Designing a minibinder against a bacterial Asp/Glu racemase

How can a small helical protein cover exposed hydrophobic side chains while accommodating the charges among them? That is the problem at this site on an Asp/Glu racemase from Pseudomonadota, where aromatic and aliphatic residues lie beside acidic and basic ones.

Target sequence: MTDTPPDAPPPPDALGDRQKIGVVVPSTNTIVQPETDAVRVTGVTFHIGRIPISNKKISTDNFLDHVAAMRAGIETATDQVMTAGVDSLIMGVALEAFWGGLAGSEDLKAKLSAHAGVPVILGSDAVAAGLRAFGAKRIAVLTPHMPKGDEQVRNWLTEAGFEVTALKGLECASPRAIAQVPEARIRAELQALDAPEVDALVQVGTNLAGAAVCAEAERWLGKPAIAINTVSAWAAMRQAGIADRVRGRGRILEDH

Starting binder: MSEDFSPKTRRQLEKLKGSDFNKKFQAALRQASAEGNDDPMEVFLDLVSDPKNLKEFWDLLFE

Modelled complex:
């Protein structure tokens, strides 16, 4: 029954028989899991690894301890999700995906891939790939970040070849506060960011609940609106040769 | 907290403490404190906005 030859590939999972995709997120994130699961296709399953986030106050005296703990947590969350035999990983950490320009994100991706032994999808690369699929050049961006994080997102996208014509950072006070931004606010901000010269809108922030709102907004904007969790799942499936189309979850999944 | 770290994590922490990166970080913390800023996360994020410092940081953590 489970008696396969030593060199034979293992039998496929009953539900994830085409692909199992890991998604590693900070433990404070409550948006990636439901938004990613919403775009699942038959034979593809998503599996969440959660990086423990400390409640202890960070100070100058303990900062390096927190860095070491964070690294250990990333390693542990990744190793745990890898025990499920996932074929690739989405890194659901938005700020790090854009930090340090193209060179910074490429270095991070290489290191994570080497550790995990499978392909790693960064939300930044997925956004760029989605924008290119639409032939978009001029973009407007919504983020949950403070100005310094906004600057990193703008710089990354500019290096990637896009013109950021407008950017709105929501300046969320904490990681948990990002998930508390209501969909009505996200809709209003997308409306305010749109302009005739904008080819596509981009929602950055893996803990900002933009996937359903972006998909809806495409209908009344008449142009692409890319939510980072949607396009990350898209990129993970397409790189694995899974071309299934998903209706109602955004043009990237319907048309590309 | 640090007493509960695995041997691998302890080695990484000691490597970070003795690194040129940490020397830069400690200098940045002293400068920020002199200007009234005691937020180590803000100081860290400023430091790693430079891709060279970010790469140095990642190299320490992953090797």
């Amino acid at each position: 029954m489970t008696d396969t030859p030593p060199d034979a590939p293992p039998p496929p999972d009953a539900l994830g028989d085409r692909q199992k995709i890991g998604v590693v997120v900070p433990s404070t994130n409550t948006i990636v899991q439901p938004e990613t699961d919403a775009v699942r296709v038959t034979g593809v399953t998503f599996h969440i690894g959660r990086i423990p986030i400390s409640n202890k106050k960070i100070s100058t005296d303990n900062f390096l301890d927190h860095v070491a703990a964070m690294r250990a947590g990333i390693e542990t969350a990744t190793d745990q999700v890898m025990t499920a035999g996932v074929d690739s990983l989405i890194m659901g950490v938005a700020l790090e995906a854009f930090w340090g320009g193209l060179a910074g994100s490429e270095d991070l991706k290489a290191k994570l891939s080497a550790h995990a032994g499978v392909p790693v999808i960064l939300g930044s690369d997925a956004v760029a790939a989605g924008l290119r699929a639409f032939g978009a050049k001029r973009i407007a961006v919504l983020t949950p970040h403070m100005p310094k994080g906004d600057e990193q997102v703008r710089n990354w996208l500019t290096e990637a070849g896009f013109e950021v014509t407008a950017l709105k950072g929501l300046e969320c006070a904490s990681p948990r506060a990002i998930a508390q931004v209501p969909e009505a606010r996200i809709r209003a901000e997308l409306q305010a960011l749109d302009a005739p010269e904008v080819d596509a809108l981009v929602q950055v922030g893996t803990n900002l609940a933009g996937a359903a709102v972006c998909a809806e907004a495409e209908r009344w904007l008449g142009k692409p609106a890319i939510a980072i969790n949607t396009v990350s799942a898209w990129a993970a499936m397409r790189q694995a040769g899974i071309a299934d189309r998903v209706r109602g979850r955004g043009r990237i999944l319907e048309d590309h | 907290m640090s007493e509960d770290f695995s041997p691998k994590t302890r080695r990484q922490l000691e490597k970070l403490k003795g690194s040129d990166f940490n020397k830069k970080f400690q200098a940045a913390l002293r400068q920020a404190s002199a200007e009234g800023n005691d937020d180590p996360m803000e100081v860290f994020l400023d430091l790693v906005s430079d891709p060279k410092n970010l790469k140095e940081f990642w190299d320490l953590l992953f090797e």

All structures and outcomes here are computed predictions, with nothing measured. Each step makes one or two swaps in the working design, the best so far. Residues belong to the binder unless marked as the target's.

1. Problem: Pro40, in helix 3, rests against target Ser59, Thr60 and Phe63. True or false: Pro40Val changes predicted binding very little. Solution: False; it deteriorates greatly, and proline stays. The variant cannot be placed reliably on the target, so no contacts explain the loss.

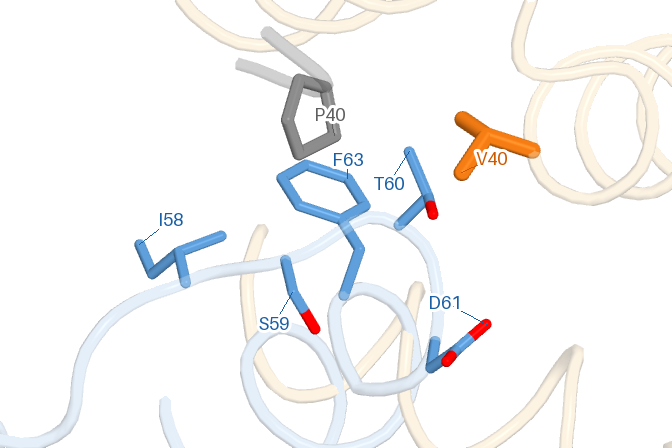
Pro40Val laid onto the earlier pose, with the old side chain gray, the new one orange, and target residues including Ser59, Thr60 and Phe63 blue. The close-ups each come from a single predicted structure, whose polar contacts are dashed; the discussion ignores those that don't recur across predictions.

2. Problem: Lys8, in helix 1, forms a salt bridge with target Glu75 but lies near the positive target Arg71. Does Lys8Glu reduce the predicted hold? Solution: No, it becomes firmer, and the swap is kept. Glu8 has no lasting target contact, and Leu16 shifts from target Leu64 to target Ala68. An attraction and a repulsion vanish together, so the contacts leave the gain unexplained.

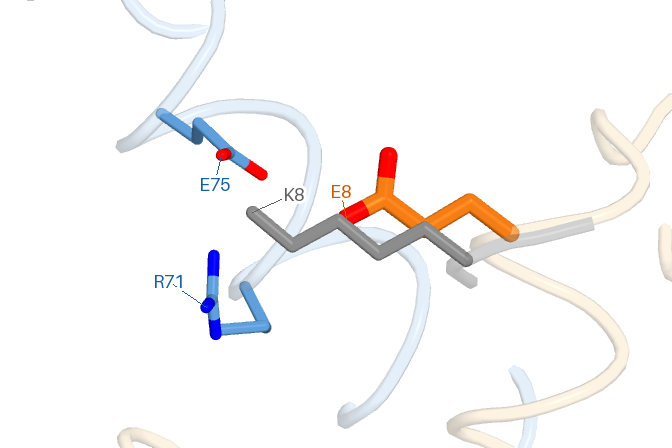
Lys8Glu with target Arg71 and Glu75.

3. Problem: Pro40 still meets target Ser59, Thr60 and Phe63. With Glu8 present, does Pro40Val bind more tightly or more loosely than the working design? Solution: Far more loosely, by prediction, so it is dropped. Valine keeps those neighbors and adds target Ile58, but Met1 loses target His66 and Phe25 loses target Leu64. Proline's rigid ring may help position the binder.

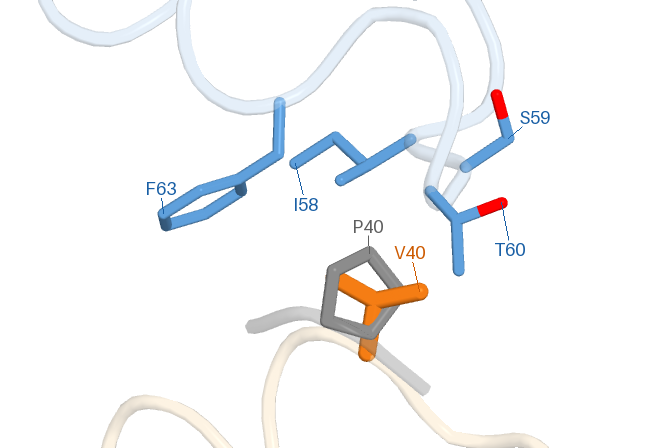
Pro40Val with target Ile58, Ser59, Thr60 and Phe63.

4. Problem: Glu42, in helix 3, has no regular partner on the target. Does Glu42Tyr leave the target bound more firmly? Solution: No, less firmly in the model, and glutamate stays. Tyrosine lies against target Lys148, as Leu45 and Asp46 now do, while Val48 loses a backbone hydrogen bond to target Trp99 and Met1 leaves target Asp65 and His66. These losses may outweigh the added packing.

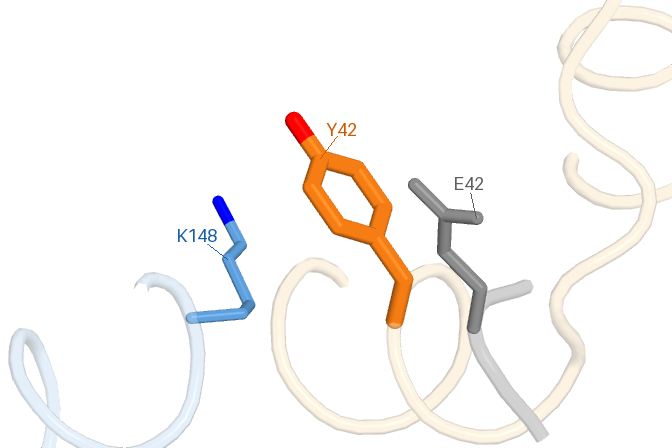
Glu42Tyr with target Lys148.

5. Problem: In helix 4, Trp58 contacts target Leu108 and Lys111, while Leu61 meets target Arg71 through packing and a backbone hydrogen bond. Claim: Trp58Leu/Leu61Phe improves on the working design. Agree or disagree? Solution: Agree; it is predicted to bind better, and both swaps carry forward. Those contacts survive, Phe61 adds target Val67 and Ile74, and Phe62 reaches target Leu108. The redistributed bulk may fit this hydrophobic patch better, though neither swap can be credited alone.

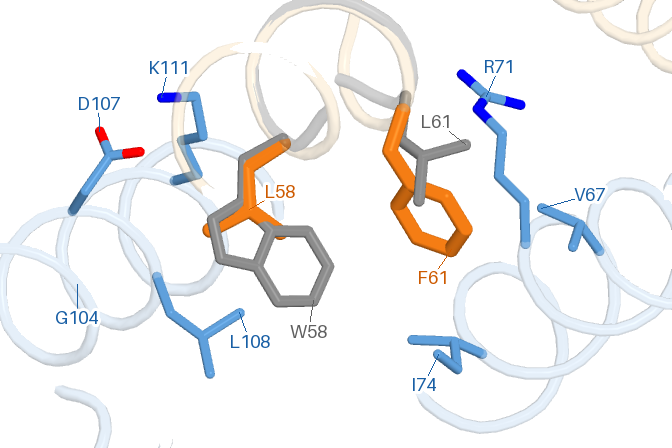
Trp58Leu/Leu61Phe with target Val67, Arg71, Ile74, Leu108 and Lys111.

6. Problem: Gln12, in helix 1, leans on target Arg71. True or false: Gln12Trp makes little difference to modelled binding. Solution: False; it improves, and Trp12 is kept. The indole spans target Val67, Ala68 and Arg71, although Phe61 gives up target Val67. A broad ring probably buries more of this helix face, including the arginine's hydrocarbon stem.

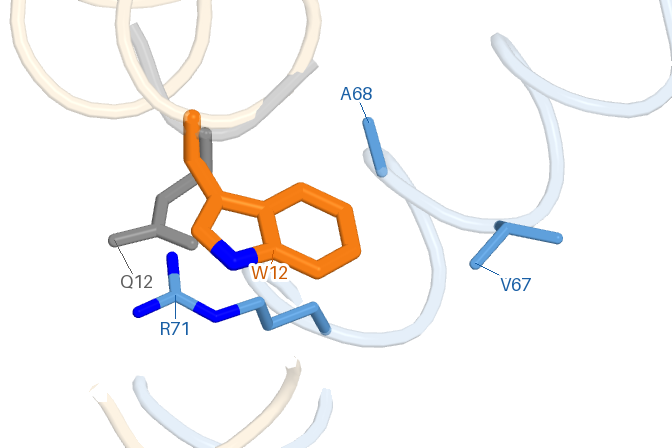
Gln12Trp with target Val67, Ala68 and Arg71.

7. Problem: Pro40 sits against target Ser59, Thr60 and Phe63; Asp59, in helix 4, forms a salt bridge with target Lys111 near target Asp107. Does Pro40Asn/Asp59Asn weaken the hold? Solution: Yes, the predicted hold is reduced, and both are dropped. Asn40 hydrogen-bonds to target Thr60 and the backbone of target Ser59, and Asn59 to target Lys111. These bonds may not repay the loss of the proline, the salt bridge, or both.

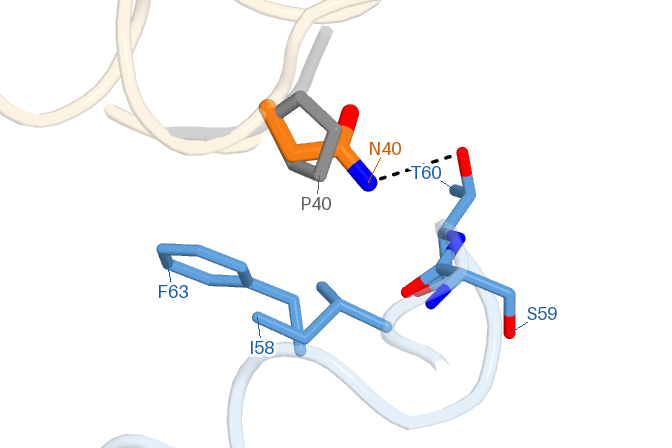
Pro40Asn with target Ser59, Thr60 and Phe63.

8. Problem: Val48, in helix 3, grazes target Trp99. Does Val48Leu tighten or loosen predicted binding? Solution: Neither; it is about the same, and valine stays. Leucine only brushes target Trp99 and Gly100, so its extra carbon probably buries little surface.

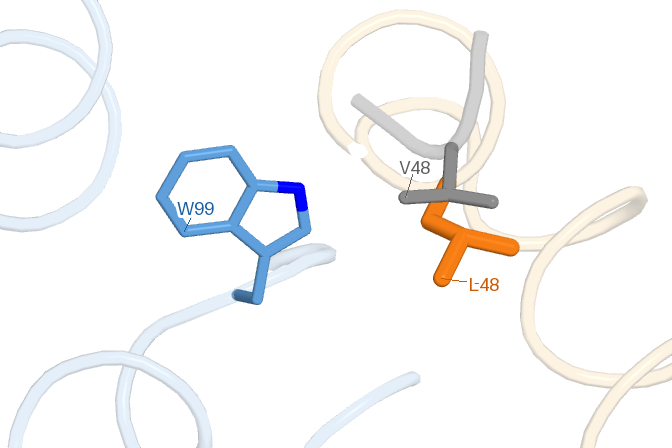
Val48Leu with target Trp99.

9. Problem: Ser2, in the opening loop, skims target Asp65, and Trp12 covers target Val67, Ala68 and Arg71. Does Ser2Asp/Trp12Met hold the target more firmly? Solution: No, far less firmly by prediction; neither is kept. Asp2 has no stable contact, Met12 trades target Val67 for target Ala72, and Phe5 leaves target Ala68 and Ala69. Losing the indole is a plausible cause, but the added negative charge could contribute.

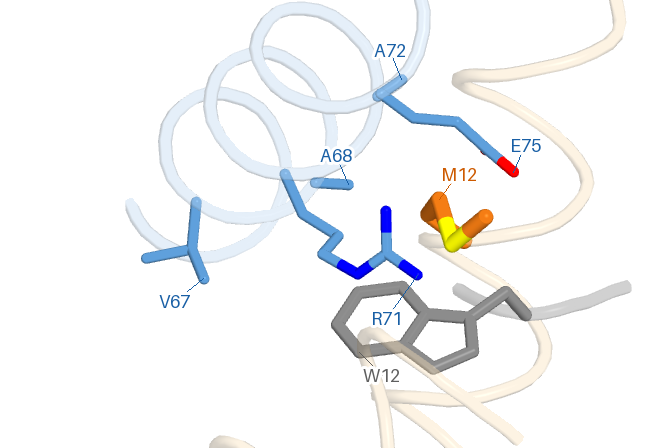
Trp12Met with target Val67, Ala68, Arg71 and Ala72.

10. Problem: Ser2 only just reaches target Asp65. Claim: Ser2His makes a better binder. Agree or disagree? Solution: Disagree; computed binding is about equal, and serine stays. Histidine lies against target Asp65 and hydrogen-bonds to it, but competition from water may make that bond worth little.

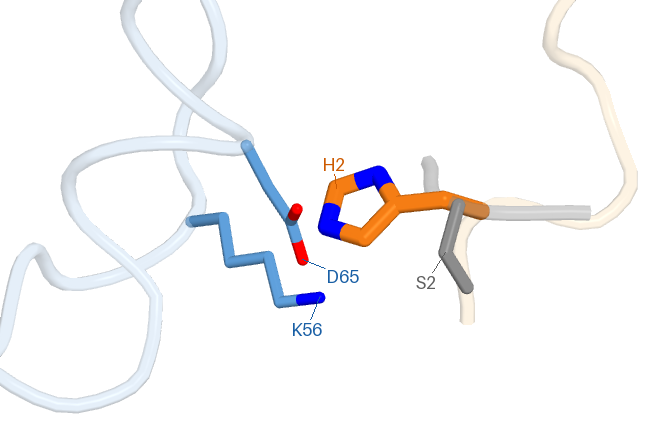
Ser2His with target Lys56 and Asp65.

11. Problem: Glu8 makes no persistent target contact. True or false: Glu8Asp hardly changes predicted binding. Solution: True, and glutamate stays. Aspartate also finds no partner, so shortening the side chain probably disturbs little.

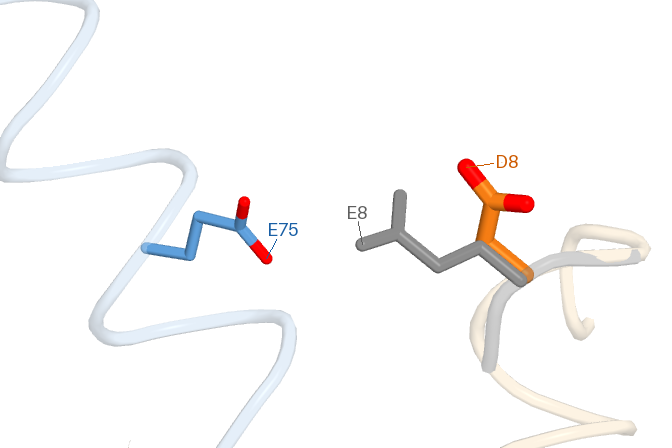
Glu8Asp with target Glu75.

12. Problem: Phe5, in the opening loop, covers target Asp65, Ala68 and Ala69; Trp12 covers target Val67, Ala68 and Arg71. Does Phe5Tyr/Trp12Asp reduce the hold? Solution: Yes, the modelled hold falls sharply, and both are dropped. Tyr5 hydrogen-bonds to target Asp65 but leaves both alanines. Asp12 loses the ring's packing and sits near the negative target Glu75. Lost burial and repulsion probably contribute, though the swaps cannot be separated.

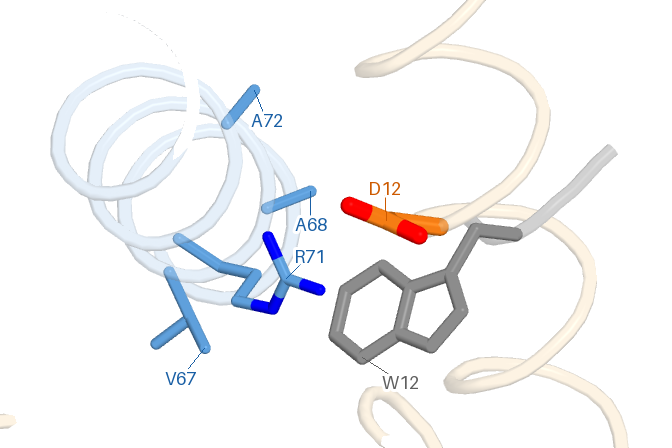
Trp12Asp with target Val67, Ala68, Arg71 and Ala72.

13. Problem: Met1 touches target Lys56 and Asp65. Does Met1Leu bind more tightly or more loosely? Solution: Neither; it is expected to bind about as well, and methionine stays. Leucine keeps both partners and adds target His66, perhaps worth little at a flexible chain end.

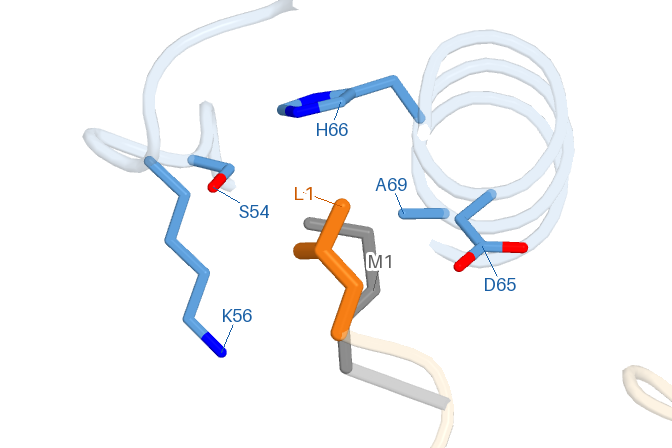
Met1Leu with target Lys56, Asp65 and His66.

14. Problem: Leu13, in helix 1, nestles against target Leu64, Asp65 and Ala68. Does Leu13Pro leave the target more firmly bound? Solution: No, much less firmly in the model, so leucine stays. Proline retains only target Ala68, and Phe5 loses target Asp65, Ala68 and Ala69. Lacking a backbone amide hydrogen, proline probably distorts the helix as well as removing packing.

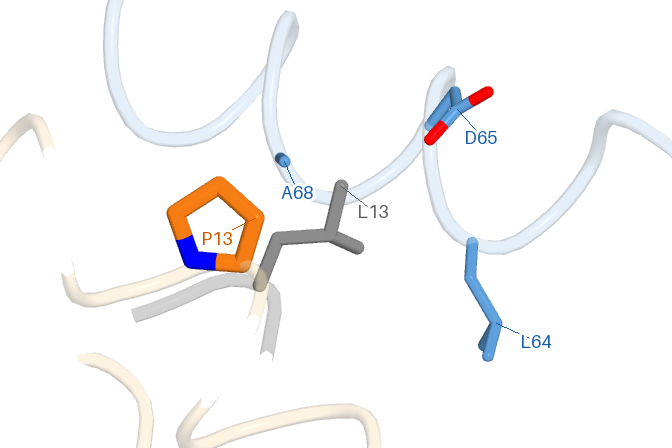
Leu13Pro with target Leu64, Asp65 and Ala68.

15. Problem: Glu8 remains without a settled partner. Claim: Glu8Arg improves on the working design. Agree or disagree? Solution: Disagree; predicted binding is about equal, and glutamate stays. Arginine forms a salt bridge with target Glu75 near target Arg71, just as lysine did. Charge alone therefore seems unable to explain step 2.

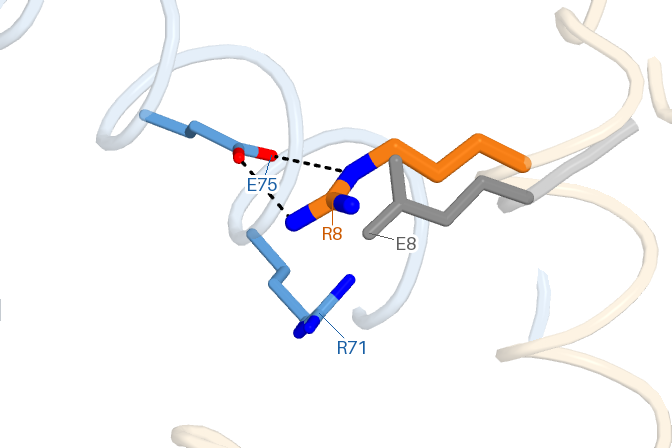
Glu8Arg with target Arg71 and Glu75.

16. Problem: Leu45, in helix 3, rests on target Trp99. True or false: Leu45Tyr changes computed binding very little. Solution: True, and leucine stays. Tyrosine keeps that packing, adding a hydrogen bond to target Glu96 and a backbone one to target Trp99. These may merely replace bonds to water.

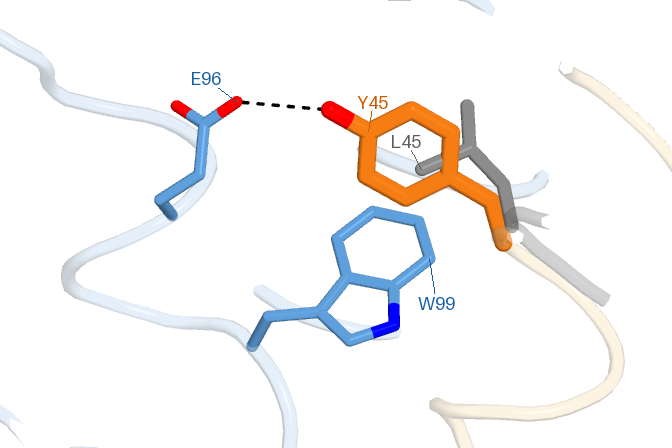
Leu45Tyr with target Glu96 and Trp99.

17. Problem: Leu16, in helix 1, contacts target Leu64 and Val67; Leu54, in helix 4, contacts target Gly104. Does Leu16Tyr/Leu54Ala loosen the hold? Solution: Yes, the predicted hold is reduced, and both leucines stay. Tyr16 keeps only target Leu64, Ala54 scarcely reaches target Gly100, and Thr9, Leu13 and Phe25 lose contacts. Crowding by tyrosine, a gap left by alanine, or both may be responsible.

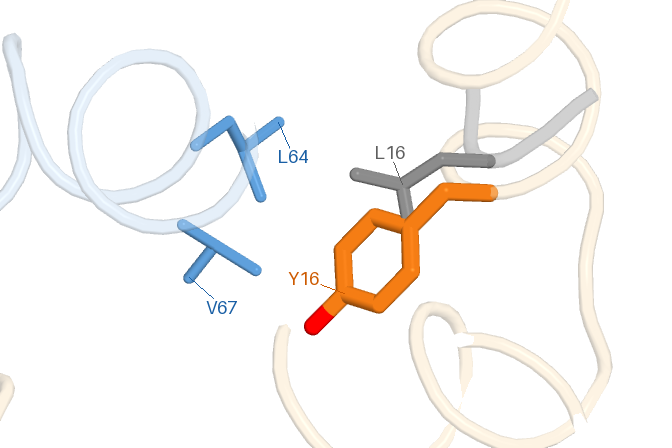
Leu16Tyr with target Leu64 and Val67.

18. Problem: Leu45 still lies against target Trp99. Does Leu45Gly make binding tighter or looser? Solution: Neither; modelled binding is about the same, and leucine stays. Glycine gives up the packing but makes a backbone hydrogen bond to target Trp99. Together with step 16, this suggests that the side chain here matters little.

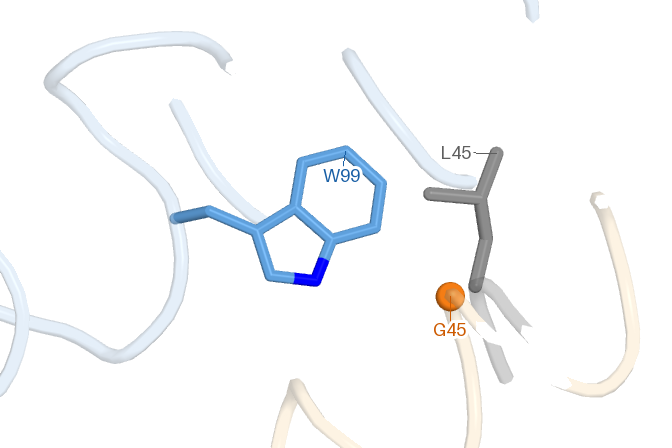
Leu45Gly with target Trp99.

The best design overall is Lys8Glu/Gln12Trp/Trp58Leu/Leu61Phe. It is predicted to bind far better than the starting binder, with a confidently modelled interface.

Final binder: MSEDFSPETRRWLEKLKGSDFNKKFQAALRQASAEGNDDPMEVFLDLVSDPKNLKEFLDLFFE

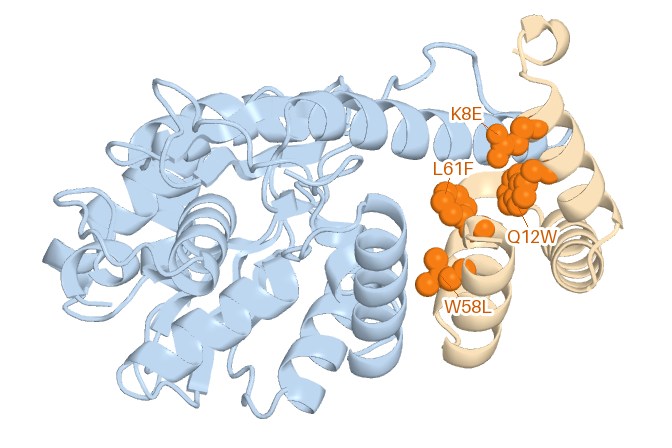
The final complex, with the target pale blue, the binder pale orange, and side chains that differ from the start as orange spheres.

The predictions favor broad hydrophobic cover of the target helix running through Phe63, Leu64, Val67 and Ala68. On the binder, that means a large aromatic ring at position 12, leucine at 13 and proline at 40. Phe5 and Leu16 also pack here, but are changed only in pairs, while the contacts of Phe25, Phe44 and Phe57 go untested. In helix 4, aliphatic Leu58 and aromatic Phe61 are favored together, covering target Ile74, Leu108 and Lys111 alongside Phe62.

At position 8, glutamate is favored over lysine, with aspartate and arginine doing about as well as glutamate. Positions 1, 2, 45 and 48 tolerate the swaps tried, and extra hydrogen bonds there bring no clear predicted gain. The predictions argue against valine at 40, proline at 13 and tyrosine at 42, and against the paired swaps that remove Trp12, Pro40 with Asp59, or Leu16 with Leu54.